The target is a DUF1488 domain-containing protein from Burkholderiales.

Target sequence: MMAIHFPRRPGVYTINTTVAFPAQLNGFDVICEIAVEAPQDHFGASSASGPNLVAAFEANRAMIEVIAREKLPQRAPAGRCVLESADF

Starting minibinder sequence: SEEEEEEEEEEESQEWLKELLMKPEIYNLEKIVKKLMPSPSVRKEAIEIKKKMEEIKKSPDMSLMELQKKVNRLWRMVEKLVRRVKKEEAQ

Predicted complex (target, then binder):
């Protein structure tokens, strides 16, 4: 049985040009990231600025976390769970 | 001032990332480095990476920007060593 939870913490724009958000997989903390292309391509981010990307992430966070839940078991063992535009 | 308040609120909202970089991320890097130590060709570099990780642990007041840069550098260094070991094992 796999337990996945997404803590309610603000997304953070990173130096990797992603928005980071936390997850827990069976009680282990995992950093999830969504590459900037995905909010621009799928969620209507108006520009690549950090605040706009975080806003687009937060507005679509429920959908992003659905996708992250699907990918987390396969990707978290290698480190962070990184989502790209192709995952949507 | 408002500038000081805004900076404090941003730091609080970003603290979770700093926590995850300082503990689970460093822990994952340490596990990989421990697996590299038996390989003589990379052992000296693996020891240097371990020293850098200990330096980060001793600097809890490091900014999130600086911590991100240091953790990214550590990943790049570790990946280089992993590739070298895999290449040697393939020969």
């Amino acid at each position: 049985m796999m337990a996945i939870h997404f803590p309610r913490r603000p997304g953070v724009y990173t130096i990797n040009t992603t928005v980071a958000f936390p997850a827990q997989l069976n009680g282990f903390d995992v950093i999830c990231e969504i590459a900037v292309e995905a909010p621009q391509d799928h969620f209507g981010a108006s520009s690549a600025s950090g605040p706009n990307l975080v806003a687009a992430f937060e507005a679509n966070r429920a959908m992003i976390e659905v996708i992250a839940r699907e990918k987390l078991p396969q990707r978290a063992p290698a480190g962070r769970c990184v989502l790209e535009s192709a995952d949507f | 001032s408002e500038e000081e308040e805004e900076e404090e609120e941003e730091e609080e909202s970003q603290e979770w990332l700093k926590e995850l970089l300082m503990k689970p991320e460093i822990y994952n890097l340490e596990k990989i480095v421990k697996k590299l130590m038996p390989s003589p060709s990379v052992r000296k570099e693996a020891i240097e990476i371990k020293k850098k990780m200990e330096e980060i642990k001793k600097s809890p007041d490091m900014s999130l920007m600086e911590l991100q840069k240091k953790v990214n550098r550590l990943w790049r260094m570790v990946e280089k060593l992993v590739r070298r070991v895999k290449k040697e094992e393939a020969q």

All structures here are modeled, and every effect on binding is a computed estimate that no experiment has tested.

## Trp16, Leu20 and Leu21

What happens when the binder's first helix takes W16Q, L20W and L21M together? The mutant is predicted to destabilize the complex severely, so the starting design remains the template, the best design so far.

In the template, Trp16 lies against the target's Arg9, Val12, Ala20, Phe21 and Pro22, while both leucines meet target Ile31. The mutant has no reliable placement on the target, and the blame cannot be divided among its substitutions.

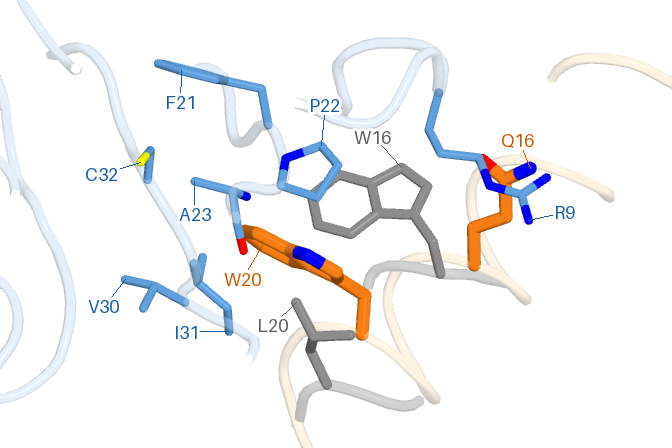
L20W and W16Q overlaid on the template's pose near target Arg9, Pro22 and Ile31, with old side chains gray, new ones orange and target residues blue. Each close-up shows one of several predicted models, with close polar atoms joined by dashes; the text follows the consensus of the predictions, so the two can differ.

## Histidine at 82

How does the third helix respond to V82H? The substitution is predicted to be tolerated, with no real gain, and the template stays.

Neither valine nor histidine makes a lasting target contact here, which may explain the indifference. Binder Trp75 picks up a contact with target Arg80, to no evident benefit.

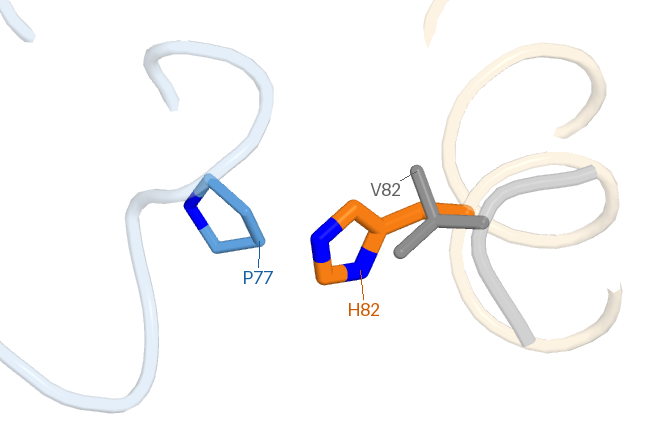
V82H near target Pro77, with the template overlaid on the mutant's pose.

## Tyrosine at 16

Can one aromatic ring stand in for another, as in W16Y? Predicted affinity is far lower, and the mutant is dropped.

Besides covering a broad patch, Trp16 hydrogen-bonds to the backbone of target Pro10. With tyrosine, no convincing complex emerges. The smaller ring probably cannot supply both the indole's wide face and its well-placed NH.

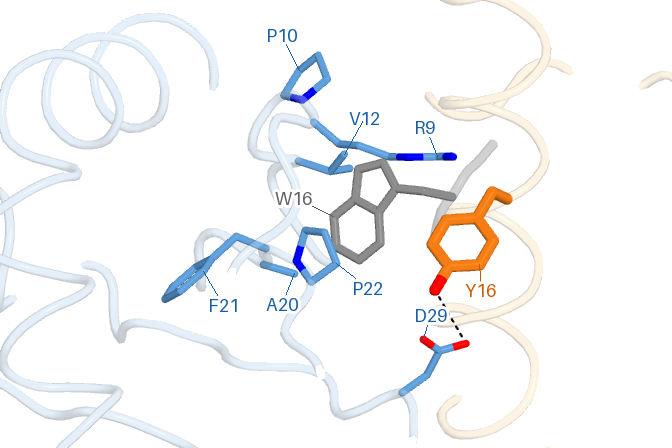
W16Y among target Arg9, Pro10, Val12, Ala20 and Pro22.

## Leu20, Glu25 and Asn28

What do L20A, E25Q and N28I do in combination? They are predicted to diminish binding sharply and are discarded.

Leu20 normally rests on target Asp29 and Ile31, Glu25 forms a salt bridge with target Arg80, and Asn28 has no regular partner. Losing both nonpolar bulk and a charge could be costly, but the mutant's position is too uncertain to confirm this.

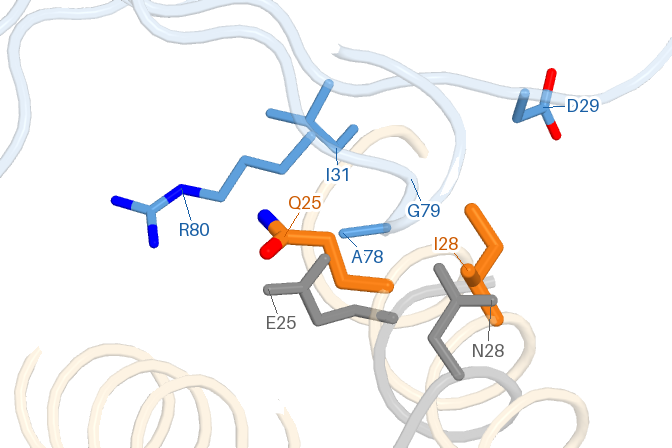
E25Q and N28I with target Asp29, Ile31 and Arg80.

## Asn28 and Ser59

Does pairing N28T with S59H make a difference? The pair is predicted to boost binding, and this mutant becomes the template.

Position 28 is in the first helix and position 59 in a loop. Neither engages the target consistently before or after, so the contacts do not explain the gain or reveal which substitution matters.

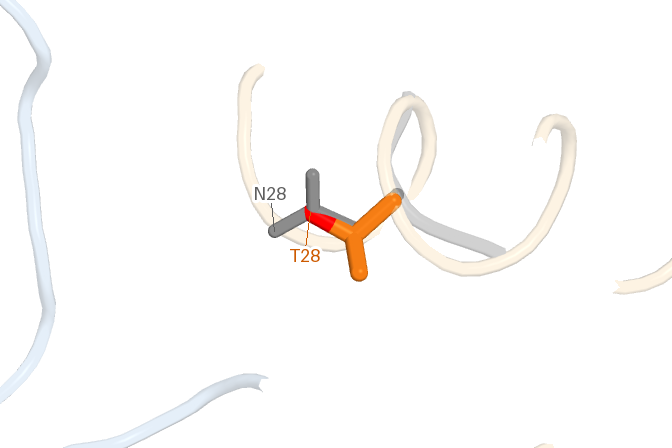
N28T, with no target residue near enough to draw.

## Arginine at 31

What comes of K31R, which keeps a positive charge in the first helix? Predicted affinity is essentially unchanged, so the template keeps its lysine.

Lys31 has no persistent target contact in this template, and arginine only grazes target Pro77, apparently too lightly to matter.

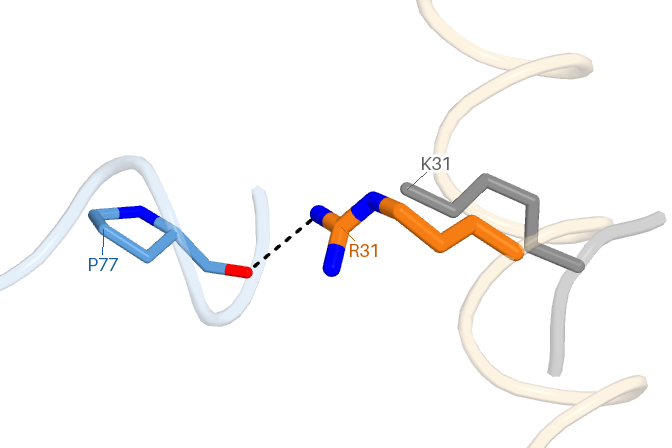
K31R beside target Pro77.

## Tyrosine at 64

How does L64Y fare in the third helix? It is predicted to be highly damaging, and leucine stays.

Leu64 only brushes target Val12, yet the mutant cannot be placed with any certainty. The larger, stiffer tyrosine may crowd the interface or disturb the binder's own helices, though that one faint contact cannot settle the cause.

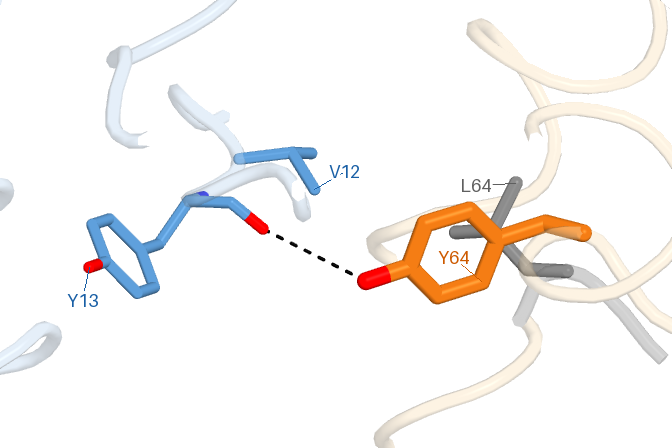
L64Y near target Val12 and Tyr13.

## Met65 and Trp75

What if the third helix carries both M65R and W75F? This mutant is predicted to destabilize the complex and is set aside.

Arg65 still leans on target Ile15, as methionine did. Phe75 settles against target Gly79 and Arg80, whereas tryptophan just skimmed Ala78. Binder Asn72 gains a hydrogen bond to that arginine, while Glu25 stops packing against it. A charge beside nonpolar Ile15 may be the cost, but neither substitution is tested alone.

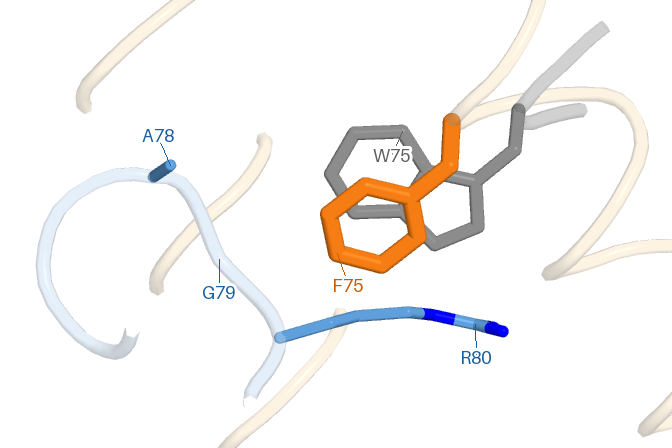
W75F next to target Ala78, Gly79 and Arg80.

## Gln14 and Asn72

Where do Q14L and N72W, two swaps of polar for hydrophobic, lead? Predicted affinity is lower, and the template is unchanged.

Leu14 keeps glutamine's contact with target Val12. Trp72 trades a hydrogen bond to target Asn16 for packing against Ile15, Asn16, Ile31 and Glu33. Target Arg80 switches from binder Glu25 to Trp75 and Glu79, and binder Leu17 loses target Ala20. The added contacts may not repay the ones they displace.

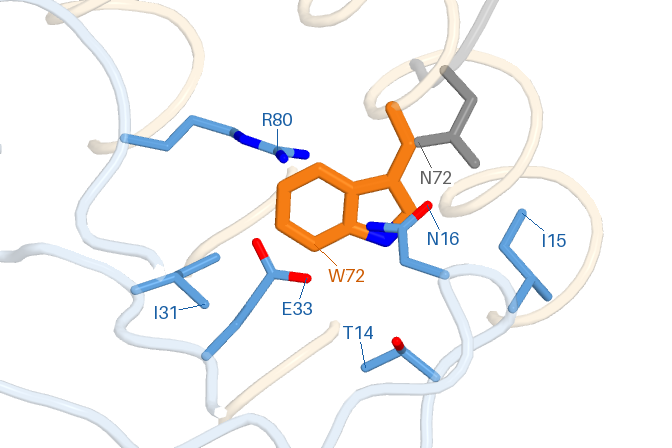
N72W among target Ile15, Asn16, Ile31, Glu33 and Arg80.

## Glu25 and Gln68

What is the effect of E25Y with Q68V? A steep drop in affinity is predicted, and neither is kept.

Tyrosine cannot reproduce Glu25's salt bridge with target Arg80, and valine's side chain cannot make Gln68's hydrogen bond to the backbone of target Ile15. Either loss could contribute, but there is no dependable model of the bound mutant to check.

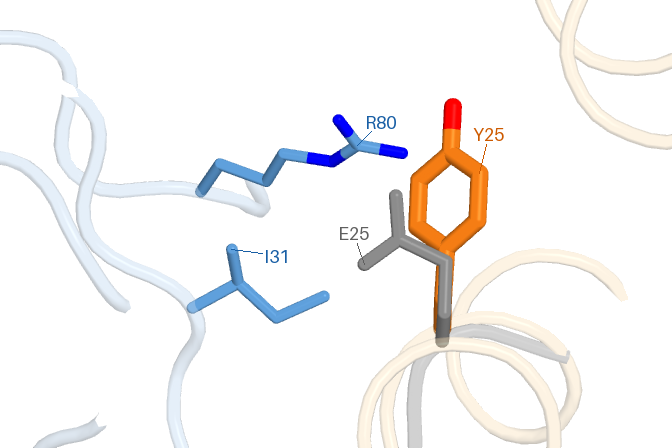
E25Y near target Ile31 and Arg80, with the mutant overlaid on the template's pose.

## Lysine at 20

Does a positive charge suit the first helix at L20K? The substitution is predicted to diminish binding greatly and is left behind.

Leu20 sits against target Asp29 and Ile31. Although lysine might seem a natural partner for the aspartate, the mutant finds no well-defined binding mode. Partly burying a charge beside the isoleucine probably costs more than an ion pair could return.

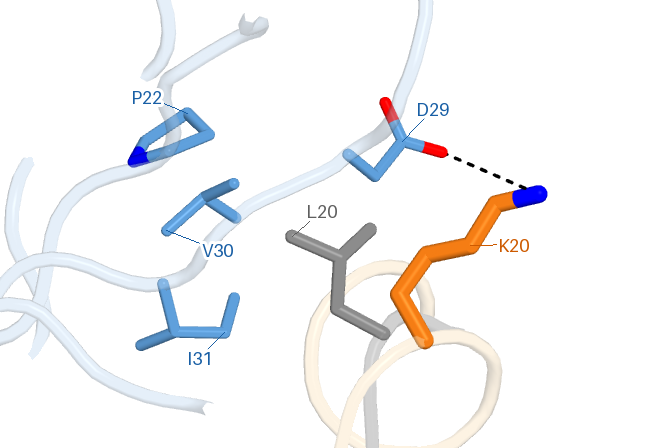
L20K with target Pro22, Asp29, Val30 and Ile31.

## Glu25 and Lys69

Do E25D and K69R matter, given that both preserve charge? Together they are predicted to be very damaging, so the template stands.

Glu25 pairs with target Arg80, and Lys69 lies along target Ile15. Aspartate has a shorter reach and arginine a bulkier tip, so shape may be at fault. With the mutant's placement unresolved, neither can be singled out.

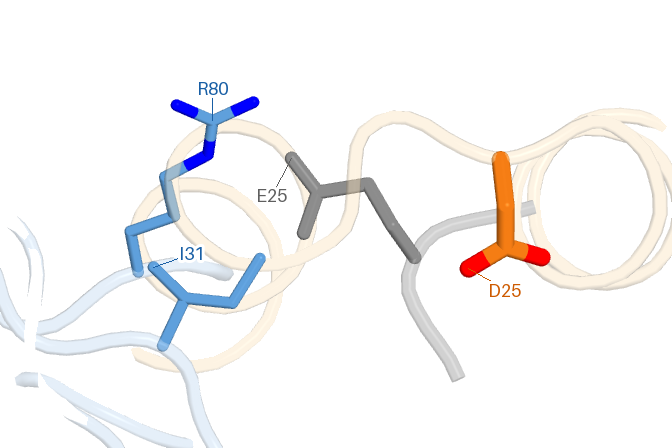
E25D near target Ile31 and Arg80, with the mutant superimposed on the template's pose.

## Tyrosine at 20

What does L20Y do on its own? It is predicted to stabilize the complex and joins N28T and S59H in the template.

Tyr20 retains leucine's contacts with target Asp29 and Ile31, extends to Pro22 and Val30, and hydrogen-bonds to Asp29. These target strands seem to suit a flat, uncharged ring with a polar tip. The earlier tryptophan here came with the loss of Trp16, so it says little about aromatics at this site.

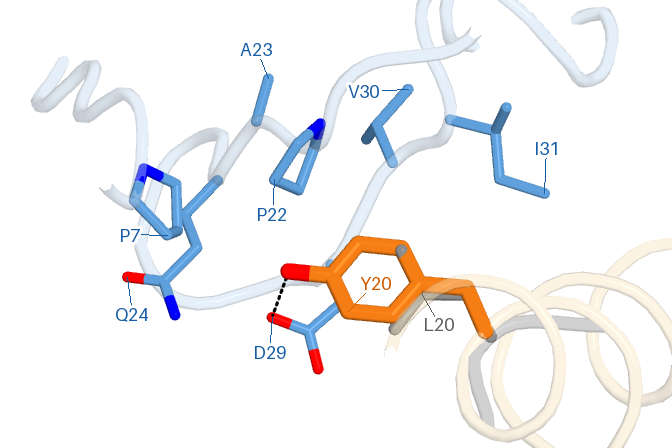
L20Y against target Pro22, Asp29, Val30 and Ile31.

## Glu25, Gln68 and Trp75

How do E25V, Q68E and W75F work out together? The combination is predicted to be advantageous, and all three enter the template.

Val25 gives up the salt bridge to target Arg80 and only lightly touches Asp29, Val30 and Ile31. Glu68 keeps the modeled backbone hydrogen bond to target Ile15 and also rests on Thr14. Where Trp75 met target Gly79, Phe75 reaches Ile31 and Arg80 as well.

Binder Tyr20 now hydrogen-bonds to the target backbone at Ala23 and Val30, as Thr28 does at Asp29, while Gln14, Trp16 and Leu17 shed some packing. No substitution can claim the credit alone, but the Glu25 salt bridge appears dispensable in this setting.

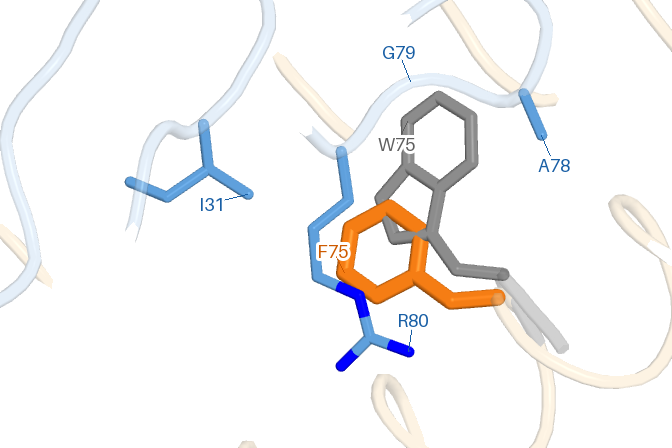
W75F with target Ile31, Gly79 and Arg80, the previous template overlaid on the new pose.

## Asparagine at 29

What follows from L29N in the first helix? Predicted affinity is much lower, and leucine is retained.

Leu29 makes only glancing contact with target Ala78, and asparagine makes none that lasts. Binder Tyr20 exchanges its backbone hydrogen bonds for one to target Asp29, and binder Pro24 loses its contact with that aspartate. The leucine may help position the helix, a job poorly suited to polar asparagine.

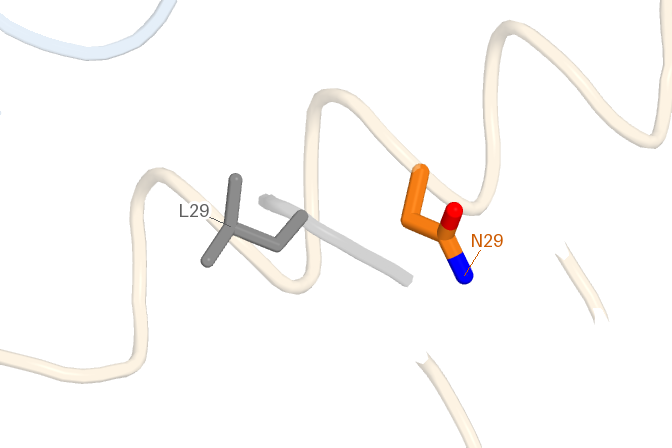
L29N, with the template overlaid on the mutant's pose and no target residue close enough to show.

## Gln14, Pro24 and Ile32

How does the first helix take Q14F, P24Y and I32G? The trio is predicted to destabilize the complex strongly and is not carried forward.

Phe14 loses glutamine's faint contact with target Val12, Tyr24 meets target Asp29 as proline did, and Gly32 loses isoleucine's packing against target Ala78. Binder Trp16, Leu17 and Leu21 gain contacts with target Ile31. Glycine, which also tends to loosen helices, is a plausible but unproven cause.

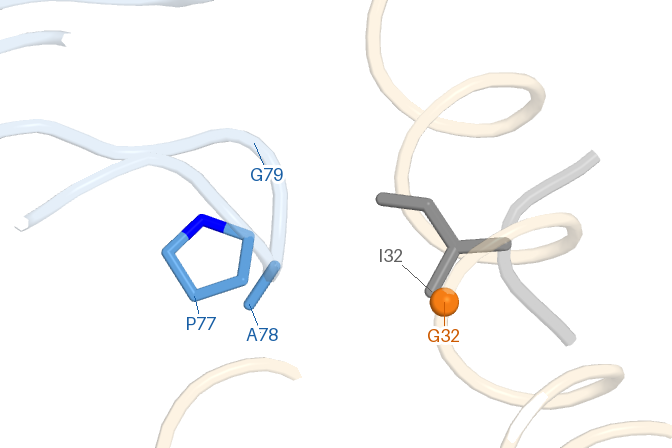
I32G beside target Pro77, Ala78 and Gly79.

## Glutamate at 34

Does the charge reversal K34E shift anything? It is predicted to be tolerated, leaving affinity about level, and is not adopted.

Neither side chain at this first-helix position holds a contact with the target, which probably leaves its charge little influence.

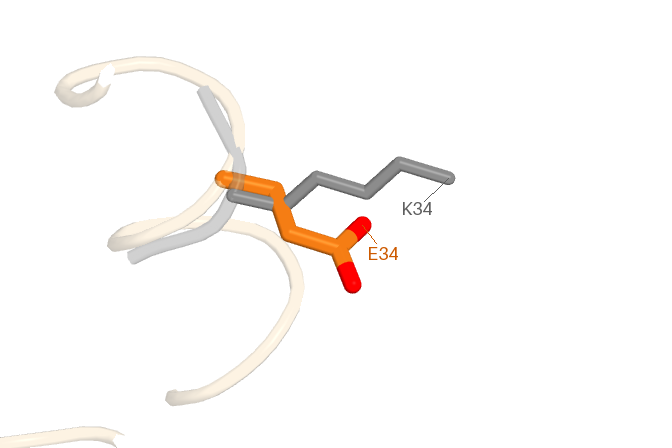
K34E, with no target residue within drawing range.

## The resulting design

The best design overall carries L20Y, E25V, N28T, S59H, Q68E and W75F. Its predicted affinity is far higher than the starting design's, and its interface is modeled with confidence.

Final sequence: SEEEEEEEEEEESQEWLKEYLMKPVIYTLEKIVKKLMPSPSVRKEAIEIKKKMEEIKKHPDMSLMELEKKVNRLFRMVEKLVRRVKKEEAQ

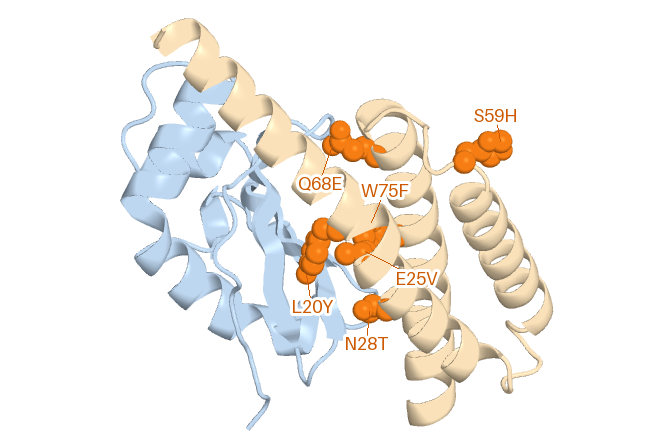
The final complex, with the target pale blue, the binder pale orange and side chains that differ from the start as orange spheres.

## What this target wants

In the binder's first helix, the predictions favor tryptophan at 16, over target Arg9, Val12 and Pro22, and tyrosine at 20, whose ring covers the target's strands while its hydroxyl reaches their backbone. Nonpolar Leu17, Pro24 and Ile32 add packing, and small, polar Thr28 adds a hydrogen bond.

In the third helix, the favored design has hydrogen-bonding side chains at 68 and 72, facing the target's Ile15 backbone and Asn16. Lys69 flanks that isoleucine, Phe75 covers target Ile31, Gly79 and Arg80, and Glu79 pairs with the arginine. These preferences are less certain because none was tested in isolation.

The predictions argue against tyrosine at 16 or 64, lysine at 20 and asparagine at 29. Combined substitutions also suggest caution with glycine at 32, arginine at 65 or 69, valine at 68 and tryptophan at 72. They favor keeping Leu29 and Leu64, even though both scarcely reach the target.